Engineer: The target is 6,7-dimethyl-8-ribityllumazine synthase from Thermobifida fusca.

Target sequence: MSGAGRPEYTVDAQGLTLGVVATRWNAEVVEPMLERALAAAEQCKVAETTVVRVAGAVEIPVVAQELARTHDAVVALGAVIRGDTPHFDYVCQSFTHGLTEVALRTEVPVGNGVLTCDTLEQARDRAGLPDSKEDKGWEAAVAALDTALVLRKLRDARGQRDGRPRPTTT

Starting minibinder: GLFITYMFGGKKITIIDDVPISDELNAELQRKVNELAERLNKEIDPKDPLGRVKAYRAVKKLIDEFLEAHQ

Co-folded model of the target and the binder:
Amino acid sequence: MSGAGRPEYTVDAQGLTLGVVATRWNAEVVEPMLERALAAAEQCKVAETTVVRVAGAVEIPVVAQELARTHDAVVALGAVIRGDTPHFDYVCQSFTHGLTEVALRTEVPVGNGVLTCDTLEQARDRAGLPDSKEDKGWEAAVAALDTALVLRKLRDARGQRDGRPRPTTT
Amino acid sequence: GLFITYMFGGKKITIIDDVPISDELNAELQRKVNELAERLNKEIDPKDPLGRVKAYRAVKKLIDEFLEAHQ
Repeated sequence: MSGAGRPEYTVDAQGLTLGVVATRWNAEVVEPMLERALAAAEQCKVAETTVVRVAGAVEIPVVAQELARTHDAVVALGAVIRGDTPHFDYVCQSFTHGLTEVALRTEVPVGNGVLTCDTLEQARDRAGLPDSKEDKGWEAAVAALDTALVLRKLRDARGQRDGRPRPTTT
Repeated sequence: GLFITYMFGGKKITIIDDVPISDELNAELQRKVNELAERLNKEIDPKDPLGRVKAYRAVKKLIDEFLEAHQ
């Protein structure tokens, strides 16, 4: 099951840079996730990491967009816990659509490490703490780095084709 | 606001946060972080798979204590 006994997935991201936007709210789960994302960056050999703090999940997309202009991959870290009001759905929809827009507009992968849970206990179970069942900070960071490498391969292949006339046979 | 950069294991980490701190205090904090990072690079095993996290925790603690002392 997630967390216990799972292999830690890594990629060789040597030379890549990672931007991290992490919320200040829900620090008891977001700080552990940030540490897991930094551990993933270390294991993936990331060259430079920038960590930017924002208040909450609604503030993430605009900062992620700015980070995407100067980094090869971005990861968003946060936690949205359902409360007594209907704002949970608005916040979840806002940042999710925002992150998708950022990735497509900038053509830079954005890992979604923003937990959306009914309870703080559920969020702790996903934050990569020693007792957690899942490790969302690590997983989101590696996914963003892996995607950046895939995009590099696709772009390299496009550049090679663009530089050569195609053979013509009759 | 807070803008701190340090090197650990030959890798650069930058921390940015919009907290109330003057440019002068940020520069003082940066100097303290530089001194800490130098010690951490000597003390933490370069092959420690959690070395970057351990360095981050130490730097974060220094930042938090510094901000609290100057609020």

Analyst: All structures and outcomes here are computed predictions, with no binding measurements behind them.

Engineer: The binder's Ile13, on its second strand, only grazes target Thr49. Does Ile13 to Leu bring about stronger binding than that of the starting design?

Analyst: Yes, stronger binding is predicted, and this becomes the running best. Leu13 rests against target Leu38 and Thr49, so its different branching probably fits better between the target's helix and strand. Binder Lys11 also gains a salt bridge to target Glu42, although backbone hydrogen bonds to target Glu42 and Gln43 disappear.

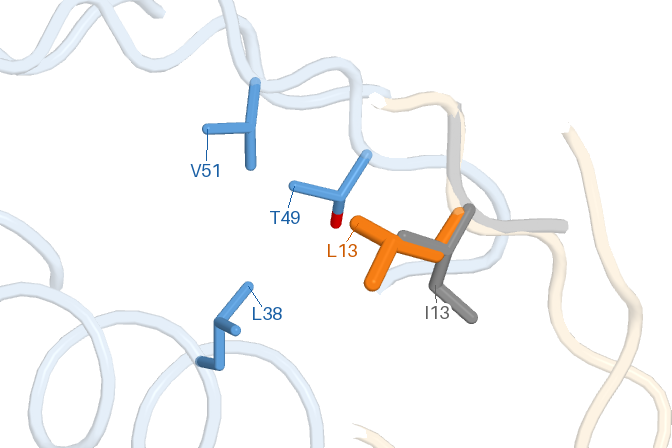
Ile13 to Leu, with the old side chain gray, the new one orange, and target Leu38, Thr49 and Val51 blue. Only one of the repeated predictions is pictured each time, with dashes for its possible hydrogen bonds; the text goes by what most predictions agree on, which may be fewer bonds.

Engineer: Binder Lys11 contacts target Glu42, Lys45, Val46 and Ala47. Binder Ile16 touches target Val52 and pairs, backbone to backbone, with Val51 and Arg53. Is Lys11 to Arg with Ile16 to Glu an improvement or a regression?

Analyst: Neither; predicted binding is on par, so the running best stays. Arg11 preserves the salt bridge, and Glu16 keeps the strand pairing, which needs no particular side chain.

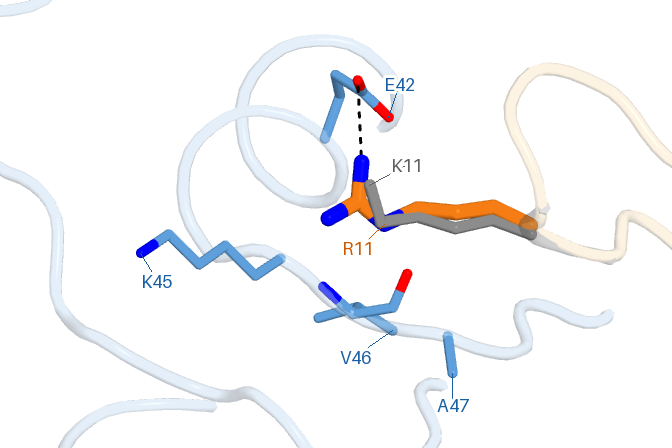
Lys11 to Arg, with target Glu42, Lys45, Val46 and Ala47.

Engineer: Next to Ile16, binder Asp17 forms a salt bridge with target Arg24 and lies against Arg53. With Ile16 to Met and Asp17 to Gln, would the binder lose grip?

Analyst: No, its modelled grip stays about the same, and neither mutation is kept. Met16 makes isoleucine's contacts, while Gln17 touches both target arginines without a salt bridge. A new bridge from binder Lys60 to target Glu31 may compensate.

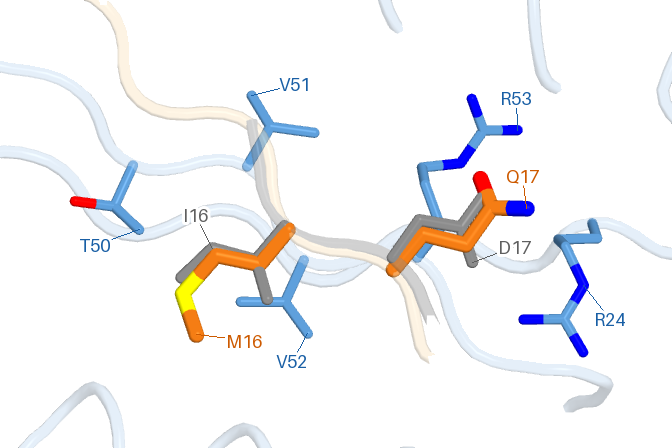
Ile16 to Met and Asp17 to Gln, with target Arg24, Thr50, Val51, Val52 and Arg53.

Engineer: Binder Thr14 pairs with the backbone of target Thr49 and Val51 and touches Thr50. True or false: Thr14 to Asn would cost some binding.

Analyst: False; predicted binding is retained, and the running best stands. Asn14 keeps the pairing and adds hydrogen bonds to target Glu48 and Thr50, while binder Leu13 leaves target Leu38. The new bonds may do little more than replace bonds to water.

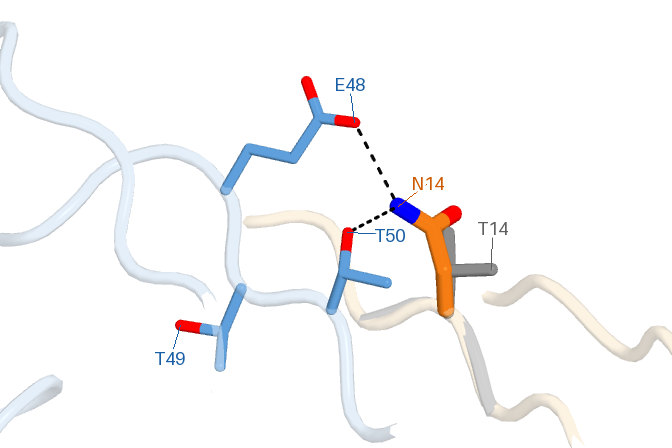
Thr14 to Asn, with target Glu48, Thr49 and Thr50.

Engineer: Arg52, on the binder's second helix, touches target Leu38 and forms a salt bridge with Glu42, as binder Asp17 does with target Arg24. Briefly: Asp17 to Glu plus Arg52 to Ala, and binding?

Analyst: They improve it slightly in the prediction, and both carry forward. Glu17 keeps the salt bridge and now also nestles against target Arg24. Ala52 touches only target Glu42. Longer reach at 17 or less bulk at 52 could help, but this variant cannot separate them.

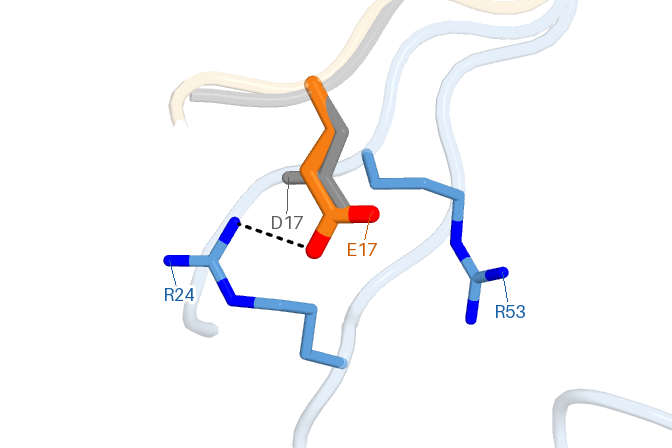
Asp17 to Glu, with target Arg24 and Arg53.

Engineer: Binder Ile16 lies against target Val52. The binder's loop residue Leu50 skims target Arg36, and its helix residue Lys60 skims target Glu31 and Arg53. Suppose Ile16 to Tyr, Leu50 to Gln and Lys60 to Tyr were present. Would this be a poorer binder?

Analyst: Yes, a poorer one is predicted, so all are dropped. Tyr16 keeps the pairing, Gln50 has no lasting contact, and Tyr60 hardly reaches target Arg53. Binder Glu17 loses its salt bridge, and Leu13 loses target Thr49. The rings may shift the strand, though no single mutation can be blamed.

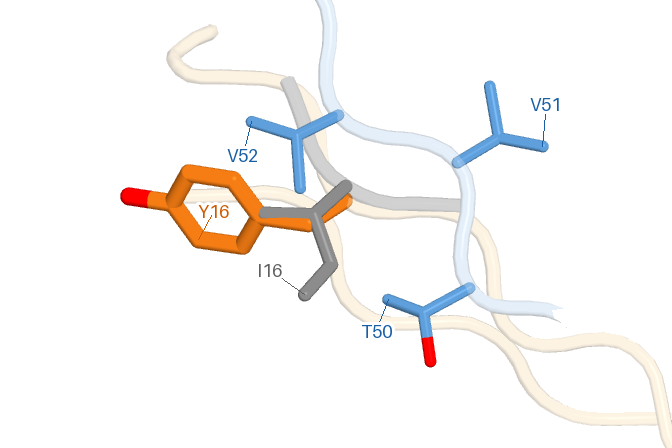
Ile16 to Tyr, with target Thr50, Val51 and Val52.

Engineer: Binder Lys11 bridges to target Glu42 and touches Lys45 and Ala47. Binder Lys12 pairs with target Ala47 and Thr49 and touches Glu48, while binder Ala58 makes no stable contact. Do Lys11 to Met, Lys12 to Arg and Ala58 to Lys bring about stronger binding?

Analyst: Yes, slightly stronger binding is predicted, making this the running best. Met11 settles against target Ala41, Glu42 and Val46, and binder Leu13 regains target Leu38. Arg12 keeps the pairing, and Lys58 stays off the target. Nonpolar packing may outweigh the lost salt bridge, but the gain belongs to the set.

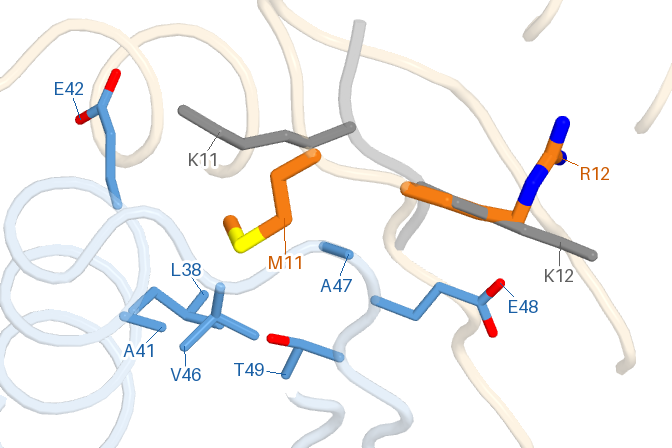
Lys11 to Met and Lys12 to Arg, with target Leu38, Ala41, Glu42, Val46, Ala47, Glu48 and Thr49.

Engineer: Binder Met11 occupies that patch, Ala52 touches target Glu42 and bonds to it through its backbone, and Phe3, on the binder's first strand, has no lasting target contact. Is Phe3 to His, Met11 to Lys and Ala52 to Leu an improvement or a regression?

Analyst: A slight regression in predicted binding, so it is set aside. His3 stays clear, and Leu52 keeps alanine's contacts. Lys11 bonds to the backbone of target Glu42 and touches Ala47, but gives up Ala41 and Val46. That lost packing may contribute, though it is not isolated here.

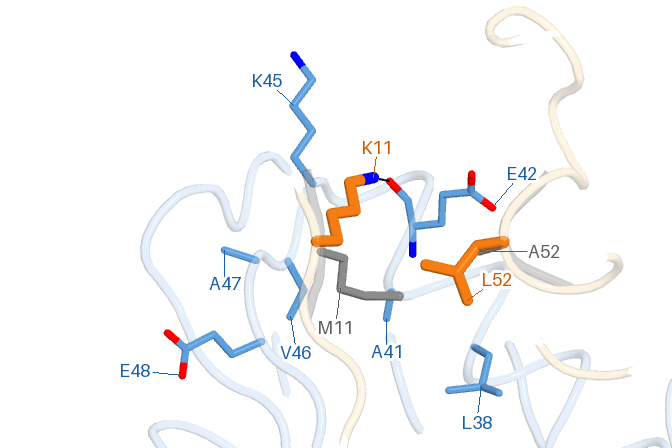
Met11 to Lys and Ala52 to Leu, with target Leu38, Ala41, Glu42, Lys45, Val46, Ala47 and Glu48.

Engineer: Binder Ala52 still sits against target Glu42. If the Ala52 to Gln variant were made, would it lose grip?

Analyst: No, its expected grip is about the same, and alanine stays. Gln52 makes the same contacts with target Glu42, so its extra length apparently adds little. Binder Pro49 loses a backbone hydrogen bond to target Gln43 without evident cost.

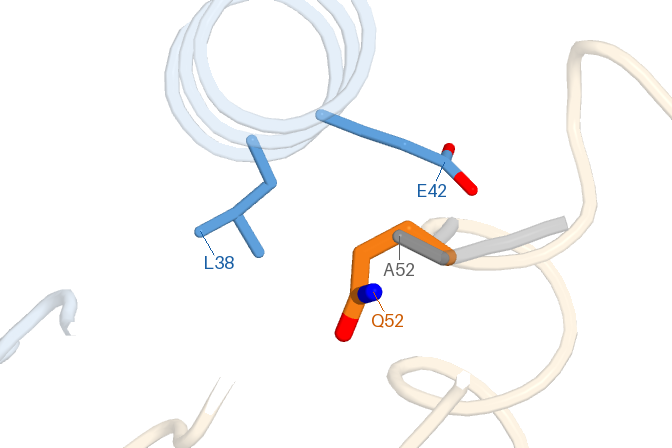
Ala52 to Gln, with target Leu38 and Glu42.

Engineer: Gly9, in a binder loop, has no regular target partner, and binder Glu17 bridges to target Arg24. True or false: Gly9 to Arg with Glu17 to Asp would cost some binding.

Analyst: False; computed binding is retained, leaving the running best unchanged. Asp17 keeps the bridge, and Arg9 adds one to target Glu42, while binder Met11 loses target Ala41 and Val46. Gain and loss may cancel.

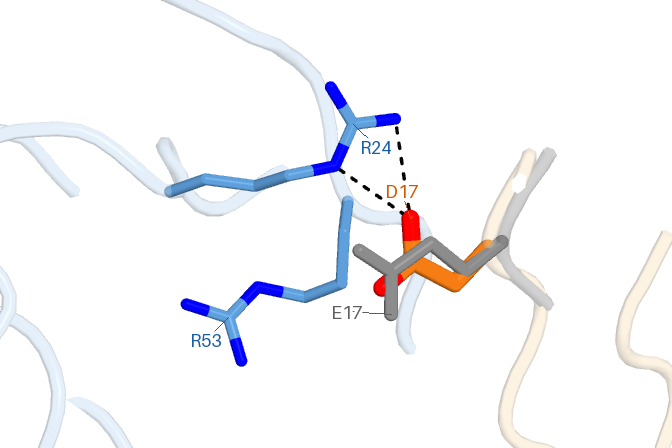
Glu17 to Asp, with target Arg24 and Arg53.

Engineer: Ile15, on the binder's pairing strand, just brushes target Val51, and binder Ala52 meets target Glu42. Briefly: Ile15 to Tyr plus Ala52 to His, and binding?

Analyst: They are predicted to impair it, and neither is kept. Tyr15 reaches target Val51 and hydrogen-bonds to Arg53. His52 touches target Leu38 and Glu42 but lacks alanine's backbone bond, and binder Tyr56 loses its hydrogen bond to target Glu31. The larger side chains may gain contacts by unseating their neighbours.

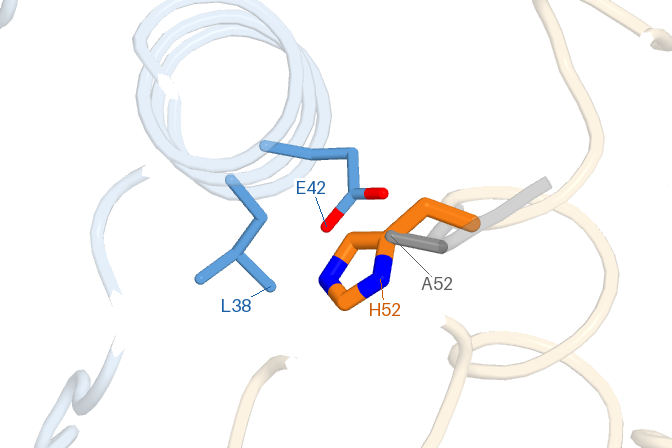
Ala52 to His, with target Leu38 and Glu42.

Engineer: Binder Thr14 lies across from target Thr50 in the paired strands. Suppose Thr14 to Trp were present. Would this be a poorer binder?

Analyst: Yes, slightly poorer by prediction, so threonine stays. Trp14 adds packing and a hydrogen bond with target Glu48, but binder Ile16 loses its backbone bond to target Arg53, and binder Glu17 its salt bridge. The bulky ring may loosen that end of the strand.

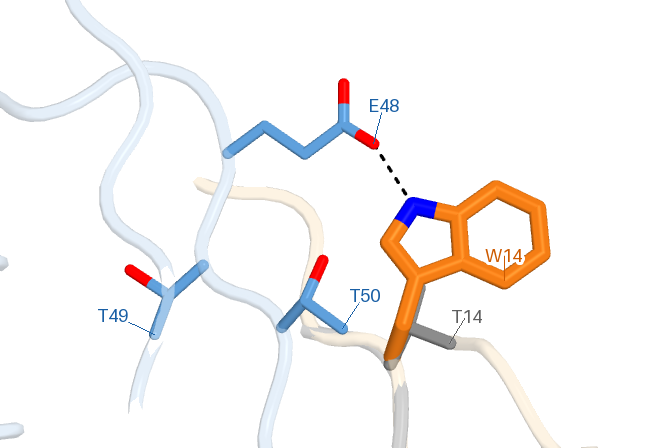
Thr14 to Trp, with target Glu48, Thr49 and Thr50.

Engineer: Tyr56, on the binder's second helix, hydrogen-bonds to target Glu31 and leans on Glu35 and Leu38. Does Tyr56 to Trp bring about stronger binding?

Analyst: No; predicted binding roughly matches the running best, which stays. Trp56 trades the hydrogen bond for a nonpolar seat on target Leu34, Leu38 and Val51. Binder Ile16 loses its contacts with target Val52 and Arg53, perhaps offsetting any benefit.

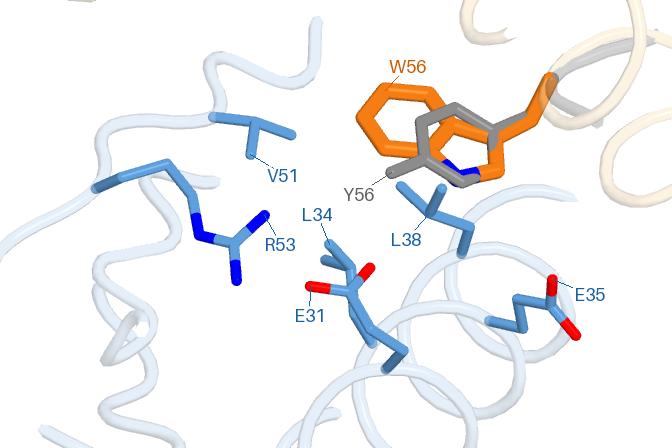
Tyr56 to Trp, with target Glu31, Leu34, Glu35, Leu38, Val51 and Arg53.

Engineer: Binder Ile16 touches target Val52, and binder Ala52 touches target Glu42. Is Ile16 to Glu with Ala52 to Leu an improvement or a regression?

Analyst: Neither; it is modelled on par and is not adopted. Glu16 loses target Val52 but keeps the strand pairing, while Leu52 gains target Leu38 and loses the backbone bond to Glu42. These look like minor trades.

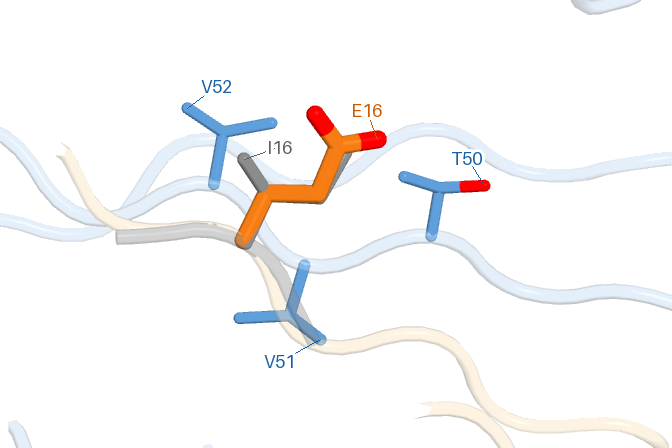
Ile16 to Glu, with target Thr50, Val51 and Val52.

Engineer: Binder Tyr56 offers its hydroxyl to target Glu31. If the Tyr56 to Phe variant were made, would it lose grip?

Analyst: No, its predicted grip is much the same, and tyrosine remains. Phe56 lies on target Leu34 and Leu38. Every ring tried here reaches Leu38, suggesting that packing matters more than the hydroxyl.

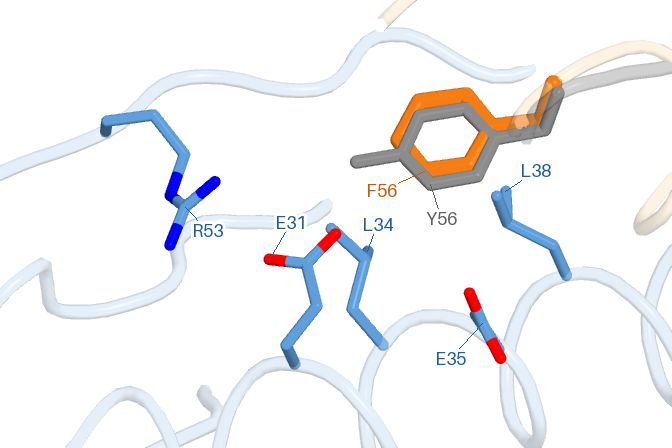
Tyr56 to Phe, with target Glu31, Leu34, Glu35, Leu38 and Arg53.

Engineer: Binder Ala52 has both packing and a backbone bond with target Glu42. True or false: Ala52 to Arg would cost some binding.

Analyst: True, a large loss is predicted, and alanine stays. Arg52 gains a salt bridge to target Glu42 but loses the backbone bond. Binder Met11 lets go of target Ala41 and Val46, and binder Pro49 of target Gln43. Similar losses are tolerated elsewhere, so the contacts do not explain the size of the drop. Earlier running bests carry Arg52 alongside Lys11, so its cost may depend on its neighbours.

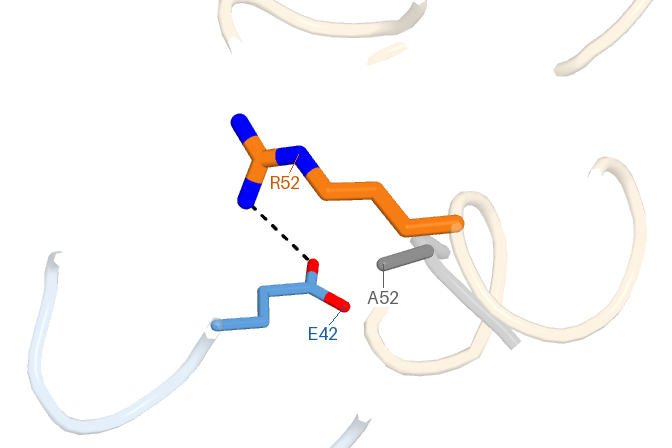
Ala52 to Arg, with target Glu42.

Engineer: Which design is best overall?

Analyst: The one carrying Lys11 to Met, Lys12 to Arg, Ile13 to Leu, Asp17 to Glu, Arg52 to Ala and Ala58 to Lys. It is predicted to bind far better than the start, with a confidently modelled interface.

Final sequence: GLFITYMFGGMRLTIIEDVPISDELNAELQRKVNELAERLNKEIDPKDPLGAVKAYRKVKKLIDEFLEAHQ

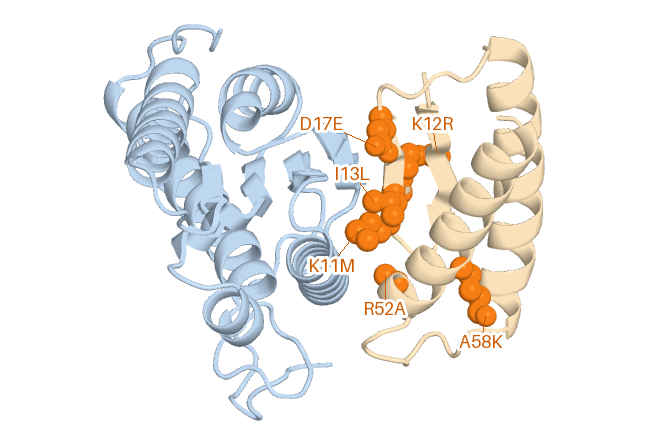
The final complex, with the target pale blue, the binder pale orange, and side chains that differ from the start as orange spheres.

Engineer: What does this target want from a binder?

Analyst: The predictions favor a strand whose positions 12, 14 and 16 pair with the backbone of target Ala47, Thr49, Val51 and Arg53. Leucine at 13, against target Leu38 and Thr49, is the clearest single gain. Methionine at 11, on target Ala41 and Val46, and glutamate at 17, beside target Arg24, are supported only in combination with other mutations.

On the binder's helix, they favor an aromatic ring at 56 over target Leu38 and alanine at 52 against target Glu42, though glutamine or leucine is tolerated there. Binder Val53 rests on target Glu35 and Ala39, and binder Arg57 bridges to that glutamate, but neither is varied.

They argue against arginine at 52 in this setting and, mildly, tryptophan at 14. Tyrosine at 15 or 16 and histidine at 52 are suspect only as parts of poorer combinations. An added salt bridge or hydrogen bond is no guarantee of better predicted binding.